A binder for this site on the ABM domain-containing protein must recognize a largely helical surface where a few nonpolar side chains lie among many charged and polar ones. Covering the nonpolar groups also strips water from their neighbors, a cost that new contacts must repay. Every structure and binding effect described here is computed rather than measured.

Target sequence: MHAVVRSYSGQGAKELFDLLEQRKSEVETIIRSVPGFVSYTLLRSADGGVTVTVCHDKSGTDESMRVAREWIQQNASDIGSSPPAVSEGSVVLQLS

Starting minibinder, 89 residues: SKKEDEEILKILRKMIDELIKAIKKAIKFAKKYLPKDHALIKDFKNVINMLIRLKKEKNPKKAHRRLRFYFRLFIRLSIQVIKEIKKKQ

Backbone model:
């Protein structure tokens, strides 16, 4: 399994996460469409938020980032949020 | 021109209607093999709702880009449905 963490902060990040929360059903559908999807967490912070995506492999997490960029470009371009800080790696341990 | 934009939007709305019809057929097919409350069936319905809202878009370039995105989304979801059905075999 492979995971990617996207952290949004600074200009426009709060507004972006306001929009993502408003459109949760779109986010659910888009993320479930990603090949090898395992789990997704969307969380808010004081001035932005974080997403954690887990897929079977890196090709899935890469696709998750591509579809997210495309959605933001089409639906949130006027918000002007900065690109996220990205951390990714192999999953060593996941508990539920 | 505004008249040219209106012609493009008319074509795009027809394409949207055809895609909605295709998704409705895909829902009927998926229900033969998956529970009616399956997340992927909900996802197909969500795409239909996004397409209905897209018919209100008045900018033809934006409408075209979003239609391409929703079409690709439907294709990815359809692949997931096929994989789910194959797991039962």
């Amino acid at each position: 399994m492979h995971a990617v963490v996207r952290s949004y902060s600074g200009q426009g990040a709060k507004e972006l996460f306001d929009l993502l929360e408003q459109r949760k059903s779109e986010v659910e559908t888009i993320i479930r469409s990603v090949p090898g999807f395992v789990s997704y967490t969307l969380l808010r912070s004081a001035d932005g938020g974080v997403t954690v995506t887990v897929c079977h492999d890196k090709s899935g997490t890469d696709e998750s980032m591509r579809v997210a960029r495309e959605w933001i470009q089409q639906n949130a371009s006027d918000i002007g949020s900065s690109p996220p800080a990205v951390s990714e790696g192999s999953v060593v341990l996941q508990l539920s | 021109s505004k008249k040219e934009d209106e012609e493009i939007l008319k074509i795009l709305r027809k394409m949207i209607d055809e895609l909605i019809k295709a998704i409705k057929k895909a829902i009927k097919f998926a229900k033969k093999y998956l529970p009616k409350d399956h997340a992927l069936i909900k996802d197909f319905k969500n795409v239909i709702n996004m397409l209905i809202r897209l018919k209100k878009e008045k900018n033809p370039k934006k409408a075209h880009r979003r239609l391409r995105f929703y079409f690709r989304l439907f294709i990815r979801l359809s692949i997931q449905v096929i994989k789910e059905i194959k797991k039962k075999q």

The starting binder engages the target with two helices. Helix 2 runs along target E26, E28, T29 and R32, while helix 3 spans from target T29, I30 and S33 to E63, E70, W71 and Q74. Each design is made from the best one so far, the incumbent, and compared with it.

Incorporating D43→L and R66→Y is predicted to reduce affinity sharply. In the incumbent, binder D43 forms a hydrogen bond to target T29 and a salt bridge to R32, while binder R66 bonds to the backbone of target Q74. Both swaps remove a charge, but the new design cannot be placed reliably on the target, so contacts cannot show which is responsible.

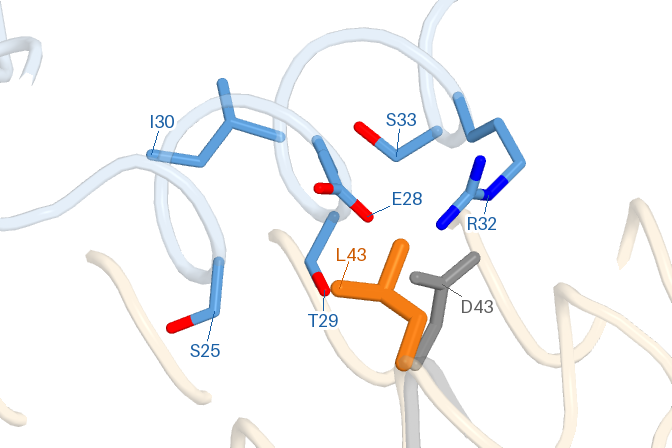
D43→L overlaid on the earlier pose near target T29 and R32, with the old side chain gray, the new one orange and target residues blue. Only one of the repeated predictions is pictured each time, with dashes for its possible hydrogen bonds; the text follows the consensus of the predictions, so the two can differ.

With R76→P and Q80→S in place, the modelled binder falls far below the incumbent. P76 still rests against target S33 but loses arginine's hydrogen bond to it and the salt bridge to E63. The short S80 gives up glutamine's contacts with S33 and only grazes target R32. Proline, which lacks a backbone hydrogen bond donor, may also strain helix 3.

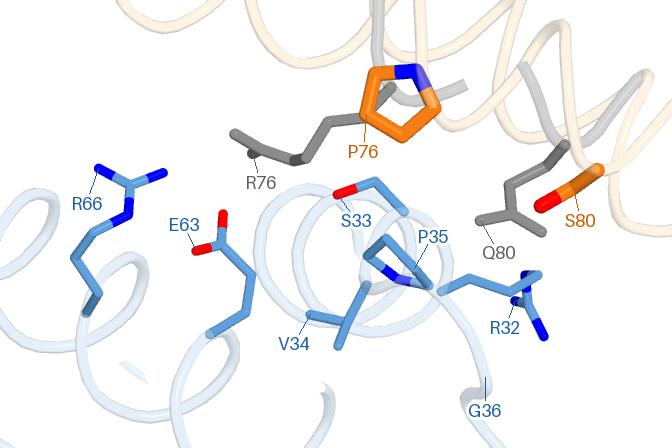
R76→P and Q80→S beside target R32, S33, E63 and R66.

Our model estimates that A39→Y with F69→Y greatly diminishes binding. Binder A39 ordinarily touches target R32, and binder F69 nestles among target I30, E70, W71 and Q74. Added bulk at 39 or a buried hydroxyl at 69 could be costly, but no dependable bound structure emerges to support either explanation.

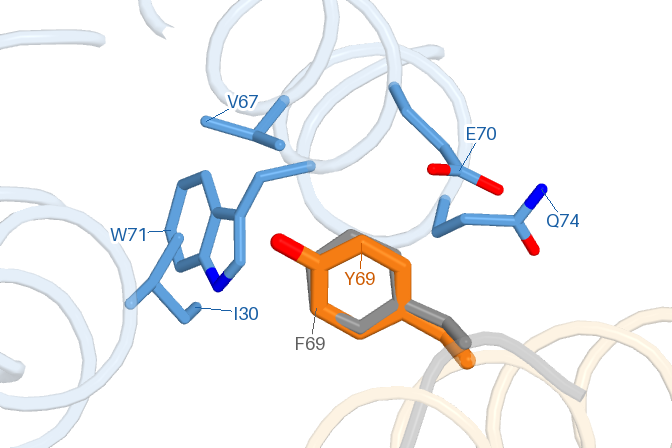
F69→Y with target I30, V67, E70, W71 and Q74.

Introducing R76→V and Q80→L is expected to weaken affinity substantially. V76 touches target S33 but cannot pair with E63, and L80 merely brushes R32 and S33. Both hydrogen bonds to S33 disappear, suggesting that these hydrophobic side chains supply too little packing to replace the polar contacts.

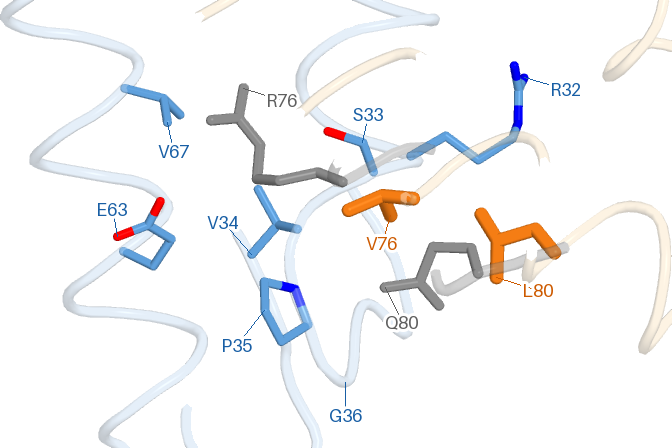
R76→V and Q80→L near target R32, S33 and E63.

Carrying V47→L and F69→I, the binder is predicted to underperform the incumbent. Position 47 goes from a glancing contact with target T29 to no persistent contact. I69 retains target E70 and Q74 but loses I30 and W71, probably because a smaller, branched side chain cannot span the patch as the flat ring does.

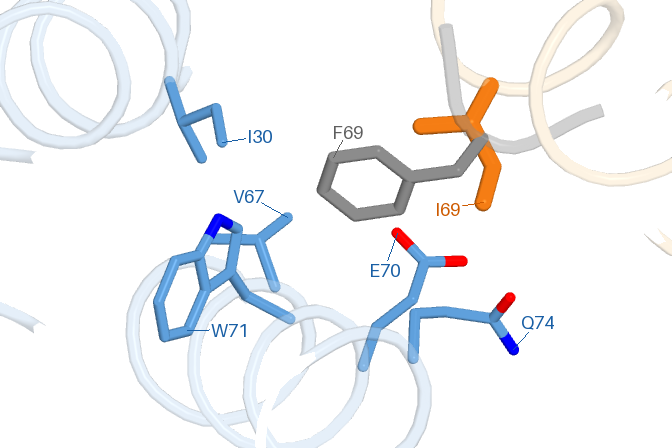
F69→I with target I30, V67, E70, W71 and Q74.

The calculations indicate that R65→N with L73→Y severely diminishes binding. Position 65 only skims target Q74 before and after. Y73 keeps leucine's contact with target I30 but loses T29, and binder F69 separates from I30 and W71. The larger tyrosine may be disturbing the packing one helical turn away.

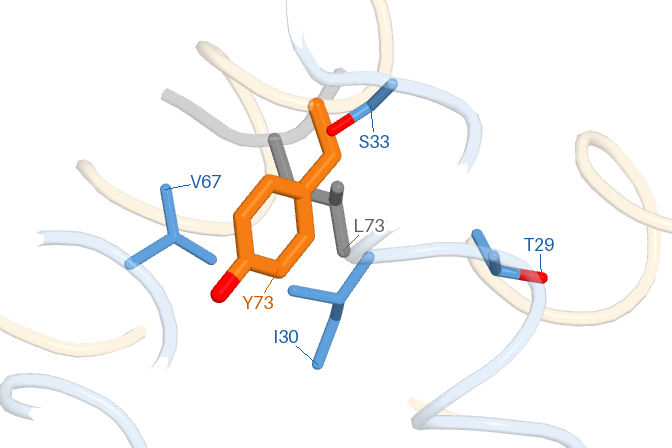
L73→Y among target T29, I30, S33 and V67.

Incorporating A39→I and Q80→M is predicted to leave affinity about the same, and neither swap is kept. I39 lies against target R32 as alanine does. M80 loses the hydrogen bond to the backbone of target S33 but packs against both R32 and S33, which may compensate. Binder R76 also loses its hydrogen bond to S33, so neither bond seems essential.

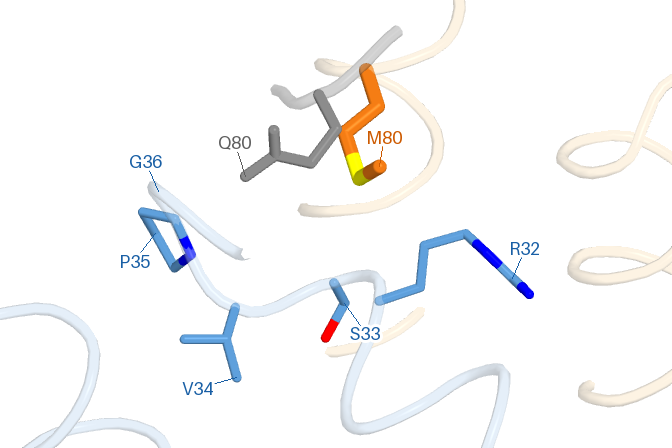
Q80→M alongside target R32 through G36.

With F69→I and R76→H in place, computed binding is far weaker than the incumbent's. The binder shifts, leaving I69 against target R66, V67 and E70, away from I30, W71 and Q74. H76 touches target S33 without the former salt bridge to E63, and helix 2 loses packing against target R32. Altering two likely anchors at once may let the whole interface slide.

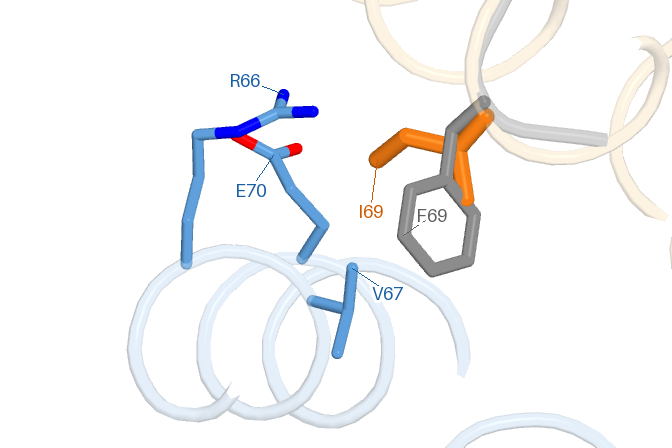
F69→I near target R66, V67 and E70, with the old binder overlaid on the new pose.

Our model estimates a large loss of binding from D43→N with R66→K. N43 preserves the hydrogen bond to target T29 but loses the salt bridge and packing with R32, which binder A39 also leaves. K66 packs against target Q74 instead of bonding to its backbone. Disengagement from R32 is a plausible cause, although the swaps are not separated here.

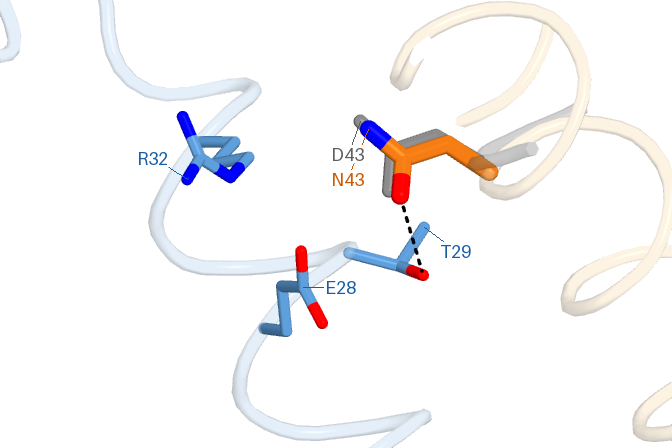
D43→N beside target E28, T29 and R32.

Introducing R65→D and R66→K is predicted to boost affinity, and this design becomes the incumbent. Where R65 hardly reaches target Q74, D65 bonds to it through the binder's backbone, and K66 again packs against it. Because the new bond does not use the carboxylate, aspartate may act indirectly, perhaps by easing repulsion in a very basic stretch of helix 3. K66 appears in both a loss and a gain, so its own contribution is unresolved.

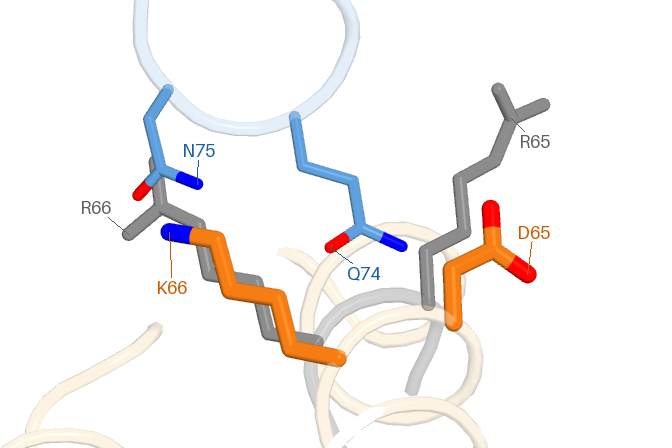
R65→D and R66→K next to target Q74 and N75.

With K66→S and F69→I added, the modelled binder underperforms the new incumbent. S66 replaces packing against target Q74 with a hydrogen bond, while binder D65 loses its own. I69 surrenders the ring's contacts with target I30, V67 and W71, again suggesting that isoleucine covers this nonpolar patch poorly.

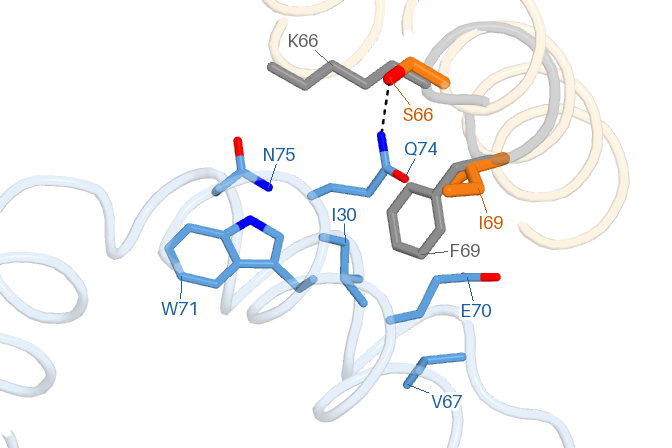
K66→S and F69→I with target I30, V67, E70, W71 and Q74.

The calculations indicate that K42→N with L73→N greatly diminishes binding. In the incumbent, binder K42 pairs with target E28, and binder L73 covers target T29 and I30. Asparagine offers neither the charge nor the nonpolar surface, but the resulting complex is too uncertain for its contacts to be interpreted.

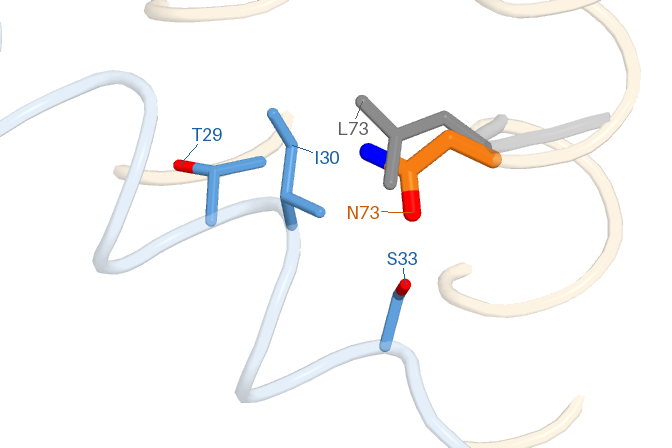
L73→N overlaid on the earlier pose near target T29, I30 and S33.

Incorporating D65→S and F69→Q is expected to reduce affinity steeply. S65 still forms a hydrogen bond with target Q74. Q69 gains one to target E70 but abandons I30, V67, W71 and Q74, and the new polar contact is apparently a poor exchange for broad aromatic packing.

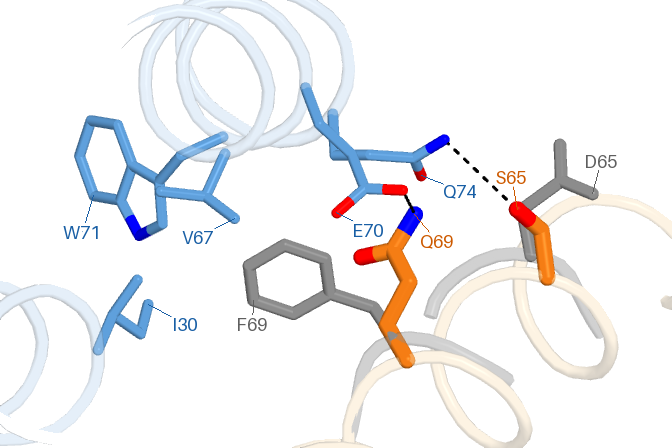
D65→S and F69→Q with target I30, V67, E70, W71 and Q74.

With I11→V and R53→K in place, the binder is predicted to outbind the incumbent, and both swaps are carried forward. Position 11, in helix 1, makes no lasting target contact in either form. K53 likewise makes none, giving up arginine's salt bridge to target E26. Elsewhere, binder R76 regains its hydrogen bond to target S33, while binder K42 loses its pairing with E28. These contacts do not readily explain the gain.

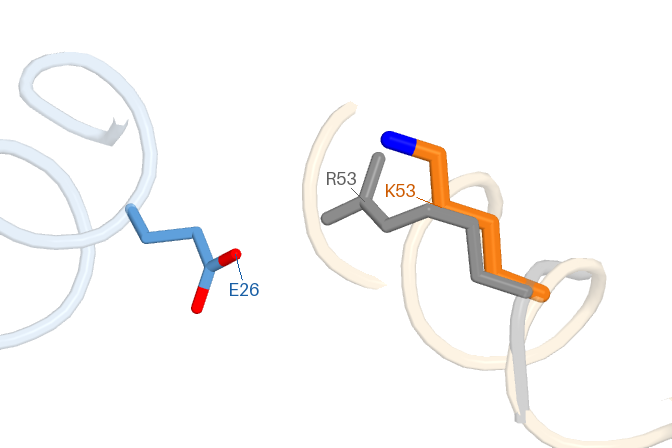
R53→K and target E26.

Our model estimates that K53→R with L54→A weakens binding greatly. R53 recovers the salt bridge to target E26 but also approaches the like charge of target R23. Position 54 has no sustained target contact before or after, so shortening it may instead loosen the binder's own packing. Either swap could contribute.

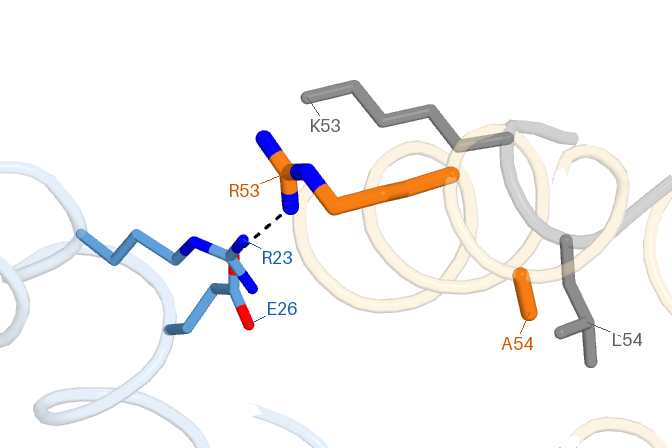
K53→R and L54→A with target R23 and E26.

Introducing A39→Q and D43→L is predicted to leave affinity essentially unaltered, so the incumbent stays. L43 loses aspartate's hydrogen bond and salt bridge but packs against target E28, T29 and R32, while Q39 adds a hydrogen bond to R32. The same leucine accompanies a large loss when paired with R66→Y in the starting binder. Here glutamine may compensate by giving R32 another polar partner, or the earlier loss may owe more to the tyrosine.

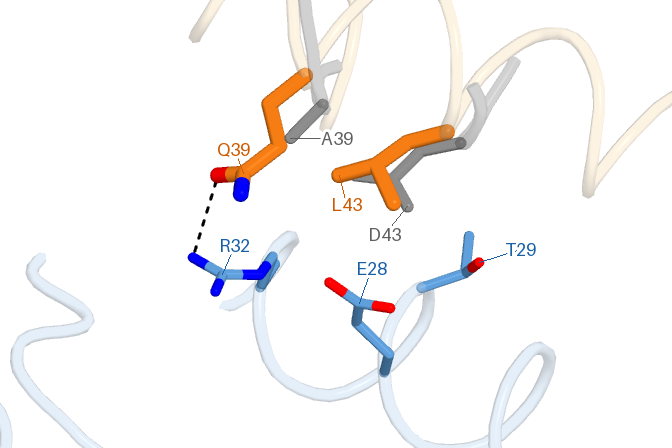
A39→Q and D43→L beside target E28, T29 and R32.

The best design overall carries I11→V, R53→K, R65→D and R66→K. Its interface is modelled with confidence, and it is predicted to bind far better than the starting binder.

Final sequence: SKKEDEEILKVLRKMIDELIKAIKKAIKFAKKYLPKDHALIKDFKNVINMLIKLKKEKNPKKAHDKLRFYFRLFIRLSIQVIKEIKKKQ

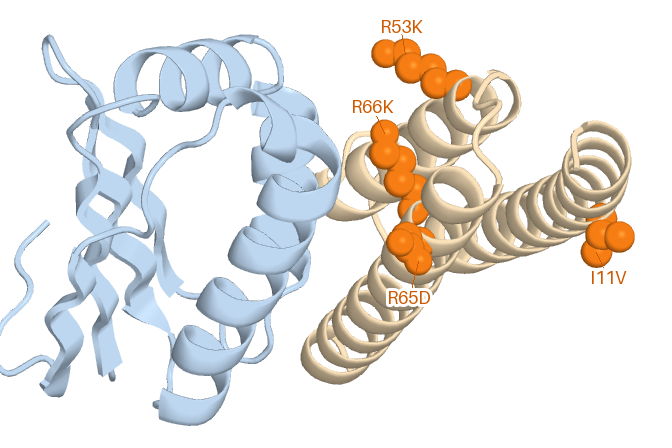
The whole final complex, with the target pale blue, the binder pale orange and side chains that differ from the start as orange spheres.

For this target, the predictions favor a nonpolar center on binder helix 3: phenylalanine at 69 spread across target I30, V67 and W71, and leucine at 73 against T29 and I30. Toward one end, they favor arginine at 76, which reaches target S33 and E63. Toward the other, they favor aspartate at 65 together with lysine at 66, beside target Q74. On helix 2, they favor keeping target T29 and R32 engaged, either through aspartate at 43 or, about equally, through leucine at 43 with glutamine at 39. Lysine at 53 with valine at 11 is also preferred, though neither holds the target directly, and methionine at 80 with isoleucine at 39 is tolerated.

Because the swaps come in pairs, cautions about individual residues remain inferences. The predictions most consistently disfavor replacing binder F69 or R76. They also argue against tyrosine or asparagine at 73, proline within helix 3, and combinations that pull helix 2 away from target R32.